Target, a DM13 domain-containing protein from Alphaproteobacteria: MIIGQGAFTPGNGHDLRGGFTLTRQRGGVLMRTSADFFFDGSPEPGWALTLGLPVDAGDQAVQAAATATDFQRLPMNVAVSGEQTGLIPEAIDLDAYNTLFLWCYRFPFILGVGPIERV

Starting design, a helical minibinder of 81 residues: GMSKEELLRLLEEIKEDYGGNPNLREGIIQIRNHIDLPEDLKIIVEFLKKAKEEEEDPEVKEVFSDLIRDLKAHIRELERQ

This is the structural model for those sequences.
């Protein structure tokens, strides 16, 4: 059962395209990227969850908001292109967050954001 | 000093020859994205220094050193204005 979805907006000079769905299943919530998903790479990318990044206010505002928050790191890999899946474990309370985003842990810059549209 | 145009040309040369190195590639992206912002460029200098320390290939270490030197020169040029 799909419980959420969204489209990515790229950040800080990166290319990030496509979208995602969130599907409730045994063991947690499955995140699935769209077939047209593309990410141009970074040294240490990671998916994360947070609350309310100001996408419309531009990269500096989004970066400042992400840096000021204690966001939830997800234990899933980042692939470069295409449909991929990762499991958000039940221990992570998805209802506490409204934004999926991509962060570079080596160079602590936001790579892109995907606000979650609940369905 | 190092002008914006000189630094951008160096970045393109590094991308051509060393764009397969993830840390150099990311450094290039972030330098371009922050090219006129000296405080952000100072942050990027620090991450490039850490990436250089981790690098095992001495040729690539030298590329990091040259980039850091030239980026610092560009920062000084920005601060004189």
């Amino acid at each position: 059962m799909i419980i959420g979805q969204g489209a990515f907006t790229p950040g800080n000079g990166h290319d990030l395209r496509g979208g995602f769905t969130l599907t409730r299943q045994r063991g947690g919530v499955l995140m699935r990227t769209s077939a047209d998903f593309f990410f141009d790479g970074s040294p240490e990318p990671g998916w994360a969850l947070t609350l309310g990044l100001p996408v419309d206010a531009g990269d500096q505002a989004v970066q400042a908001a992400a840096t000021a928050t204690d966001f939830q790191r997800l234990p899933m890999n980042v692939a470069v292109s295409g449909e991929q899946t990762g499991l958000i474990p039940e221990a992570i309370d998805l209802d506490a967050y409204n934004t999926l985003f991509l962060w570079c842990y080596r160079f602590p810059f936001i790579l892109g954001v995907g606000p979650i549209e609940r369905v | 000093g190092m002008s914006k145009e000189e630094l951008l040309r160096l970045l393109e040369e590094i991308k051509e020859d060393y764009g397969g190195n993830p840390n150099l590639r990311e450094g290039i992206i972030q330098i371009r994205n922050h090219i006129d912002l000296p405080e952000d460029l100072k942050i990027i200098v620090e991450f490039l220094k850490k990436a250089k320390e981790e690098e095992e290939d001495p040729e690539v270490k030298e590329v990091f050193s040259d980039l850091i030197r030239d980026l610092k020169a560009h920062i000084r040029e920005l601060e004189r204005q």

The site lay mostly on target loops, where the polar stretch of Asn12, Gly13 and His14 adjoined a nonpolar surface formed by Pro43, Phe107, Pro108 and the strand residue Phe109. The binder's second helix ran across both regions, while its third covered the phenylalanines and used Glu54 to form a salt bridge with target Arg106. All structures and binding effects here were computed, and only experiments could confirm them.

The first variant was P22V/E26F, both edits in the binder's second helix. Pro22 had rested on target Pro43, while Glu26 had hydrogen-bonded to target His14 and lain against Pro43 and Phe107. Predicted binding was far weaker than for the starting design, which remained the incumbent. No reliable binding mode emerged. Losing the bond to histidine was a plausible cause, although either edit could have contributed.

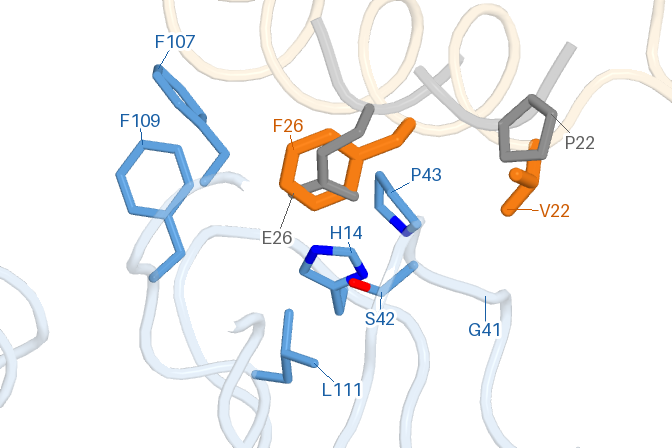
P22V/E26F near target His14, Pro43 and Phe107, with old side chains in gray, new ones in orange and target residues in blue. Only one of the repeated predictions is pictured each time, with dashes for its possible hydrogen bonds; some don't hold up in repeat predictions, and the text doesn't count them.

N33S/E39R changed binder Asn33, which touched target Asn12, and Glu39, a third-helix residue with no lasting target contact. The modelled interaction got stronger, and both edits were carried forward. Ser33 still met Asn12, and Arg39 found no regular partner. Binder Glu26 now reached target Cys104, His34 reached Asn12, and Asn23 reached Arg106. A smaller side chain may have let the helix settle closer, but the charge reversal could also have mattered.

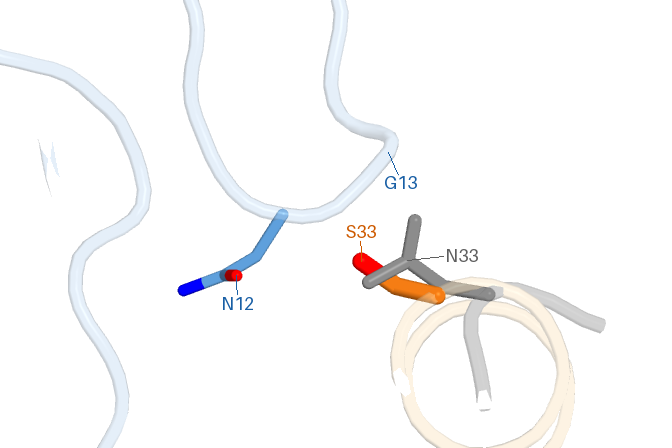
N33S beside target Asn12 and Gly13.

E26K reversed the charge of the binder glutamate that bonded to target His14 amid Pro43, Cys104 and Phe107. This edit was expected to hurt greatly, and the binder could no longer be placed with confidence. Lysine cannot accept a hydrogen bond as a carboxylate does, and its positive charge would probably be unwelcome near target Arg106.

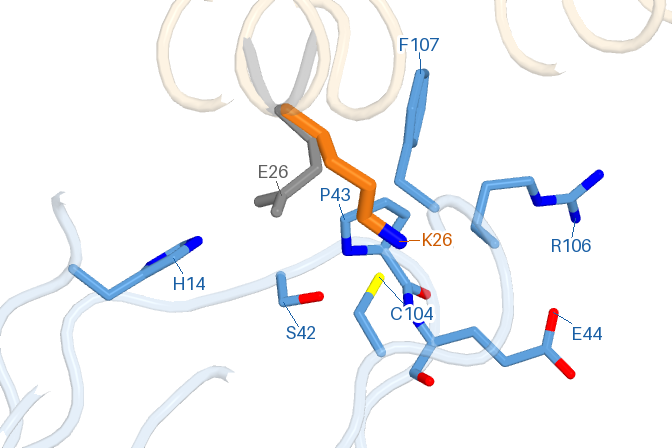
E26K laid onto the earlier design's pose, among target His14, Pro43, Arg106 and Phe107.

P22V/L48Y altered binder Pro22, on target Pro43, together with Leu48, which met target Phe107 from the third helix. The variant was far inferior by the score and had no well-defined position on the target. Valine may have disturbed the start of the second helix, or tyrosine may have crowded the aromatic patch; the pair did not separate these possibilities.

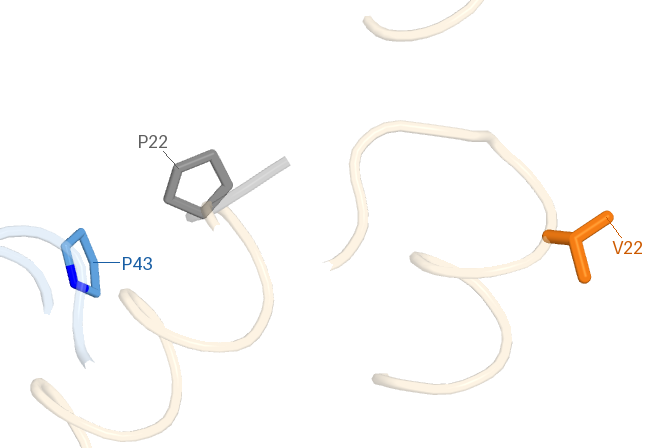
P22V superimposed on the earlier design's pose, next to target Pro43.

In K50E/H74F, neither original binder residue, Lys50 in the third helix or His74 in the fourth, had made a persistent contact with the target. Predicted binding was weaker. Glu50 only grazed target Arg106, and Phe74 stayed out of the interface. Binder Ser33 gained a hydrogen bond to the backbone of target Gly13 and Phe47 met Arg106, while Glu26 lost Cys104. These mixed shifts did not explain the decline.

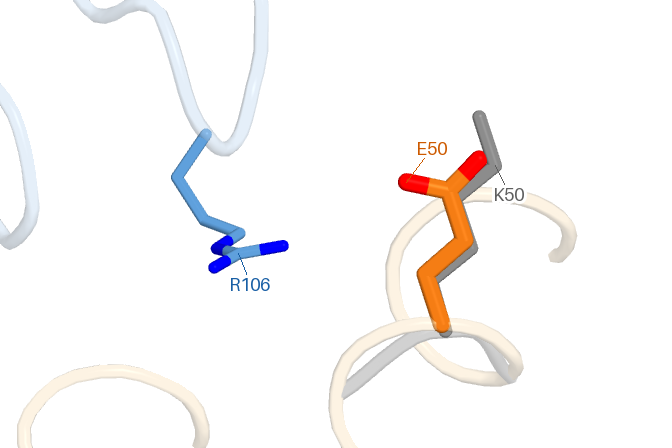
K50E shown with target Arg106.

S33Q/H34M replaced neighbours in the second helix: Ser33 had touched target Asn12, and His34 had spanned Asn12 and Phe109. The modelled interaction got weaker. Gln33 lay against Asn12 and Gly13, whereas Met34 retained only Phe109. A new salt bridge between binder Arg25 and target Asp40 did not rescue the variant. Histidine may suit this boundary between polar and aromatic surfaces better than methionine, or glutamine may have been too long.

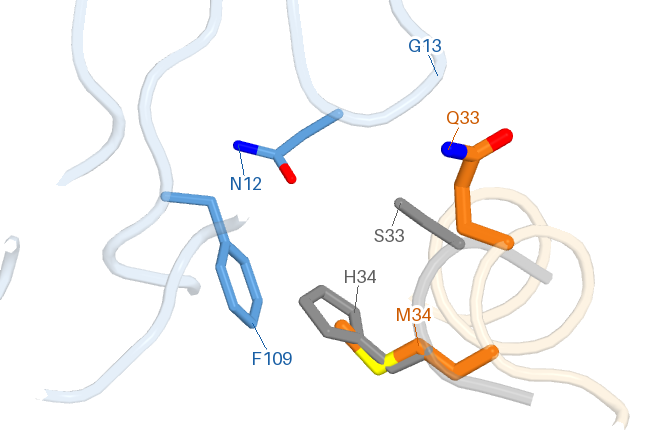
S33Q/H34M alongside target Asn12, Gly13 and Phe109.

P22I changed only the binder proline that sat on target Pro43. It was inferior to the incumbent by the score. Isoleucine touched both Ser42 and Pro43 of the target, but binder Arg25 lost its hydrogen bond to the backbone of target Gly41, and Glu26 left Cys104. The branched side chain seemed to gain its contact by displacing its neighbours.

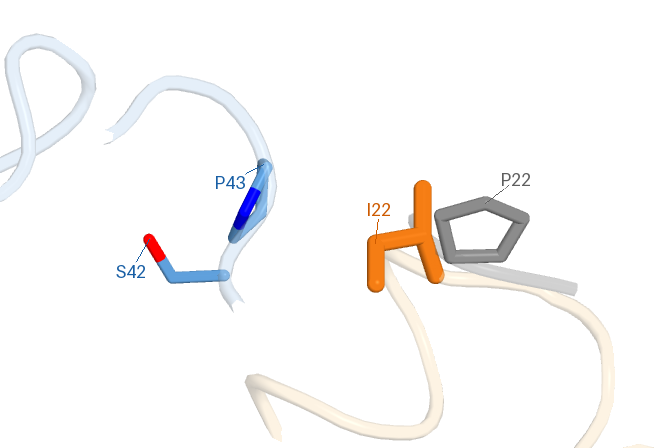
P22I next to target Ser42 and Pro43.

P22F put an aromatic ring at the same position opposite target Pro43. Here predicted binding was much weaker. Phenylalanine also reached Ser42 and Pro43, yet binder Glu26 lost target Cys104, and both Ser33 and His34 came away from target Asn12. Losses so far along the helix suggested that bulk at one end had tilted the other off the target.

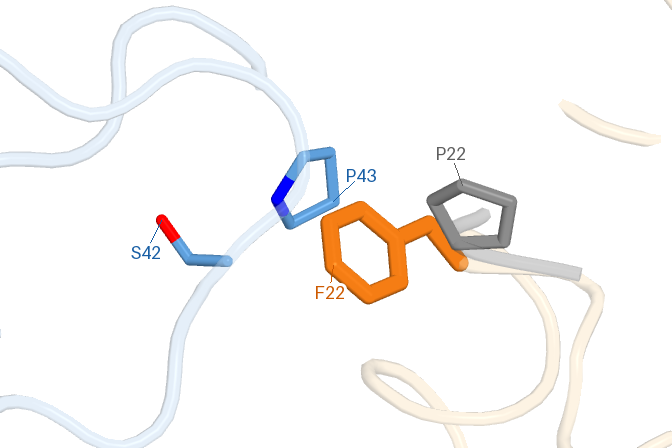
P22F with target Ser42 and Pro43.

F47E exchanged a third-helix phenylalanine, which had lain against target Phe107 and Pro108, for an acid. The modelled interaction got much stronger, and this variant became the incumbent, with N33S/E39R retained. Glu47 kept those contacts and added target Arg106. Binder Ser33 now hydrogen-bonded to the backbone of target Asn12 and Gly13, and binder Ile43 met Pro108. Glutamate's methylenes probably preserved the packing while its charge complemented the arginine, although no salt bridge was seen for it.

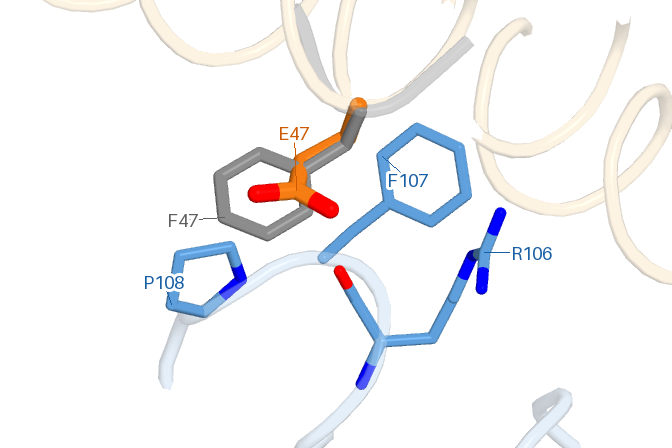
F47E against target Arg106, Phe107 and Pro108.

P22D/L48Y was built on that new incumbent, in which binder Pro22 only brushed target Pro43 and Leu48 still met Phe107. The pair was expected to hurt. Asp22 lay against Pro43 and Tyr48 against Phe107, so the contacts offered no clear reason. Tyrosine was at least compatible with a defined complex in this background.

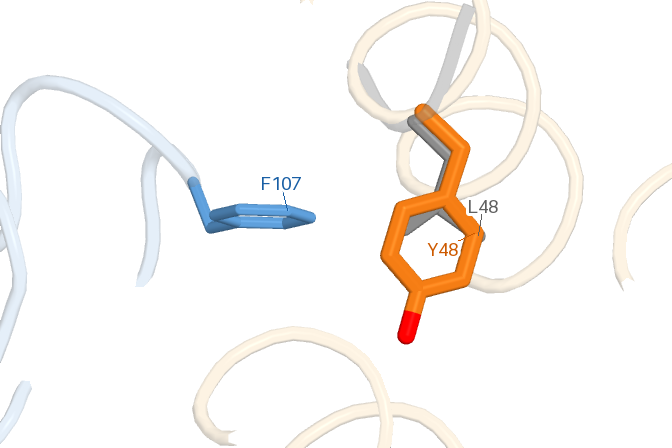
L48Y beside target Phe107.

H34L/L48D changed binder His34, between target Asn12 and Phe109, and Leu48, on Phe107. By the score this variant was far inferior, and no dependable arrangement of the complex was found. Burying a short carboxylate against an aromatic ring was probably costly, though the loss of histidine's polar ring could have contributed too.

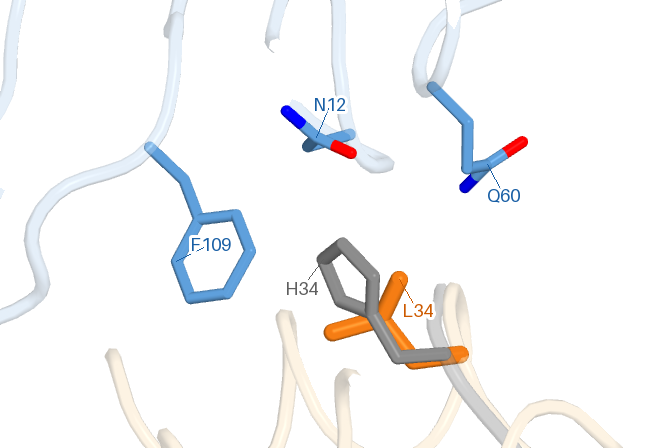
H34L near target Asn12, Gln60 and Phe109.

G27E added a side chain where binder Gly27, in the second helix, had been just within reach of target Phe107. Predicted binding became far weaker. Glu27 pressed against that ring, while binder Arg25 lost its bond to target Gly41, Glu26 lost Cys104, and the binder's Asp40 lost target Phe109. A long, charged residue apparently fitted poorly in this tight, nonpolar space.

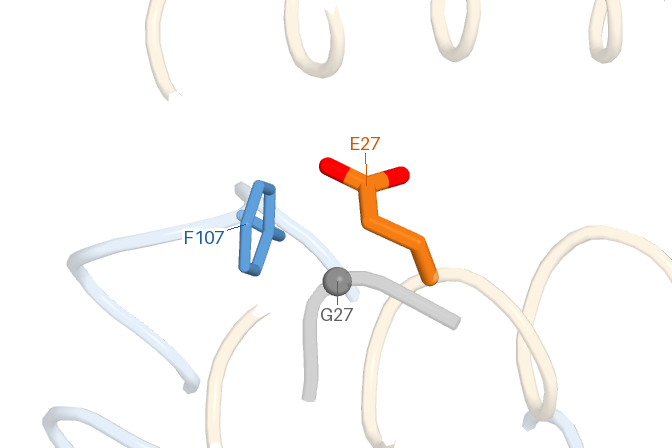
G27E next to target Phe107.

R25H/S33N replaced binder residues that hydrogen-bonded to the target backbone, Arg25 at Asp40 and Gly41, and Ser33 at Asn12 and Gly13. The modelled interaction weakened. His25 made no sustained contact, and Asn33 bonded to Asn12 but not Gly13. Histidine was probably too short to stand in for arginine, but the cost could not be assigned to either edit alone.

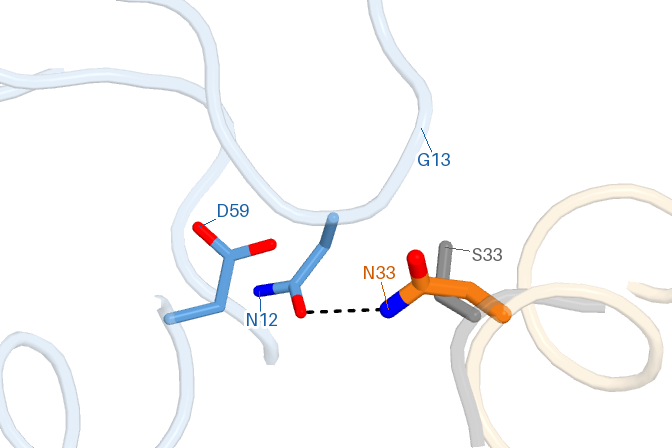
S33N with target Asn12, Gly13 and Asp59.

E26R substituted the binder glutamate that bonded to target His14 and nestled against Pro43, Cys104 and Phe107. It was expected to hurt severely, and no convincing complex formed. As with lysine, the likely reason was a long cation in a pocket suited to an acidic hydrogen-bond acceptor.

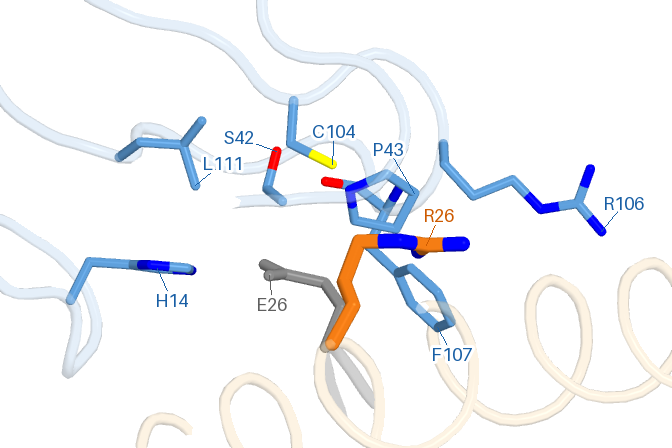
E26R overlaid on the earlier design's pose, among target His14, Pro43, Cys104 and Arg106.

I29V/I44L made conservative changes to binder Ile29, which covered target Gly13 and His14, and Ile44, which met Phe107 and Phe109. The variant proved inferior by the score. Leu44 kept both aromatic partners, but Val29 no longer reached His14, and binder Arg25 lost its bond to target Gly41. The shorter valine was the more visible suspect, though leucine's different shape may have counted as well.

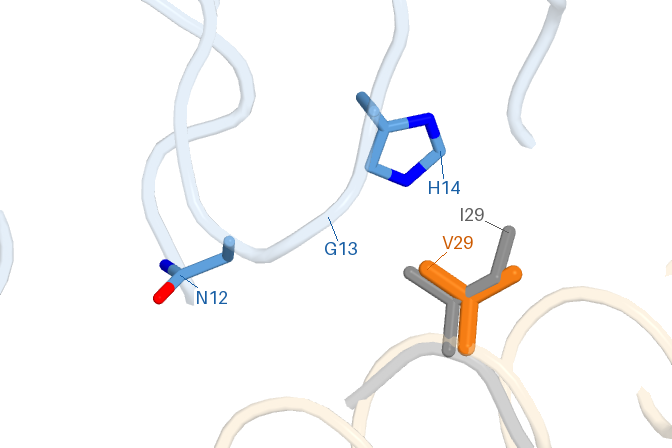
I29V alongside target Asn12, Gly13 and His14.

E13A removed a charge from the binder's first helix, where Glu13 had no regular contact with the target. Predicted binding was essentially unchanged, and the incumbent was kept. Alanine likewise stayed clear of the target, as would suit a position outside the interface.

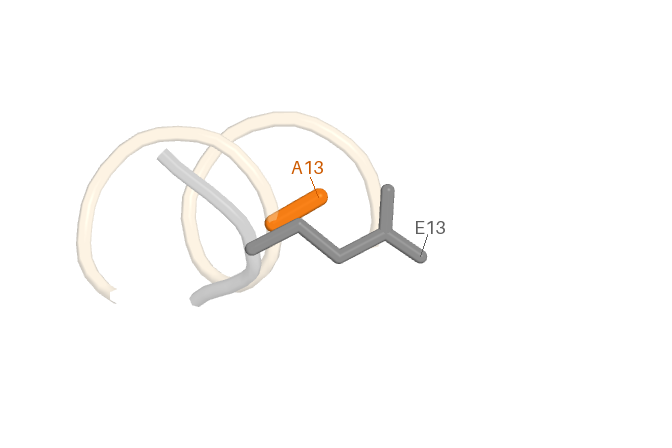
E13A, with no target residue near enough to be drawn.

G27S placed a small polar side chain on the binder glycine that skimmed target Phe107. The variant was about level with the incumbent by the score and was not adopted. Ser27 and binder Asn23 both came against Phe107 without evident benefit. Taken with G27E, this suggested room for serine but little tolerance for glutamate's size or charge.

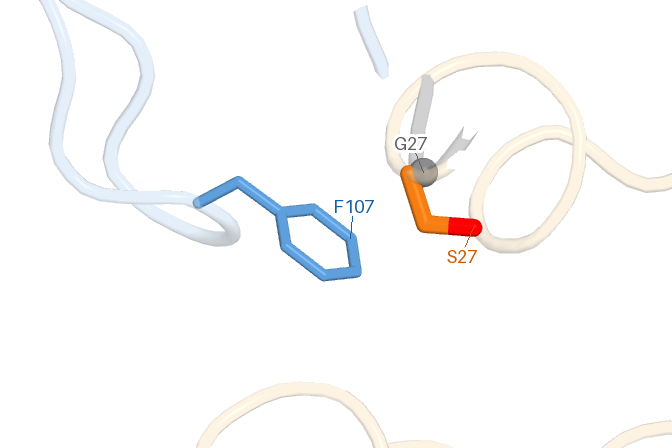
G27S beside target Phe107.

Q30R changed binder Gln30, which lay on target Phe109 in the middle of the interface. The modelled interaction got far weaker. Arg30 kept Phe109 and formed a salt bridge with target Asp59, but binder Ser33, Asp40 and Ile43 lost their respective contacts with target Gly13, Phe109 and Pro108. Accommodating arginine seemed to disturb more than the salt bridge could repay.

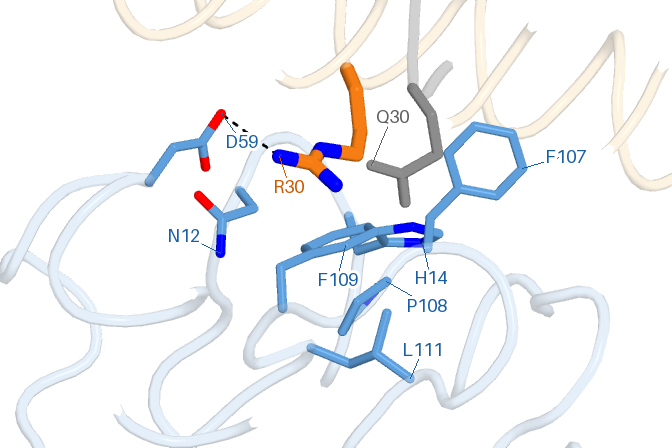
Q30R among target Asn12, Asp59, Pro108 and Phe109.

The best design overall carried N33S/E39R/F47E, with a confidently modelled interface and far stronger predicted binding than the start: GMSKEELLRLLEEIKEDYGGNPNLREGIIQIRSHIDLPRDLKIIVEELKKAKEEEEDPEVKEVFSDLIRDLKAHIRELERQ

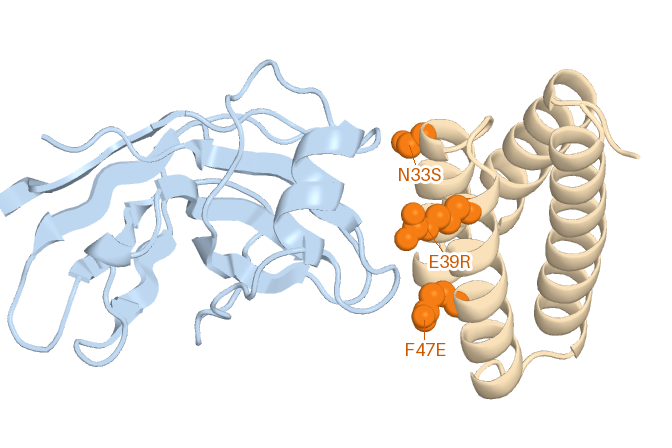
The whole final complex, with the target in pale blue, the binder in pale orange and side chains that differ from the start as orange spheres.

The predictions favored a second helix fitted closely to the target's loops. That meant an acid at binder position 26 for target His14, a long hydrogen-bond donor such as Arg25 for the backbone of target Asp40 and Gly41, and Ile29 over Gly13 and His14. Further along, small polar Ser33 suited the backbone of target Asn12 and Gly13, with Gln30 and His34 against Phe109. On the binder's third helix, they favored aliphatic Ile43, Ile44 and Leu48 over the target's Phe107 to Phe109 patch, and glutamates at 47 and 54 beside Arg106. Single edits supported Glu26, Gln30 and Glu47 directly, whereas the other preferences rested on paired edits or contacts alone.

The predictions also favored keeping proline at binder position 22 and a very small residue at 27. The things to avoid were a positive charge at 26, arginine at 30, bulky hydrophobic residues at 22 and probably an acid at 48. An extra contact, even a salt bridge, was not expected to help when it came at the expense of the surrounding fit.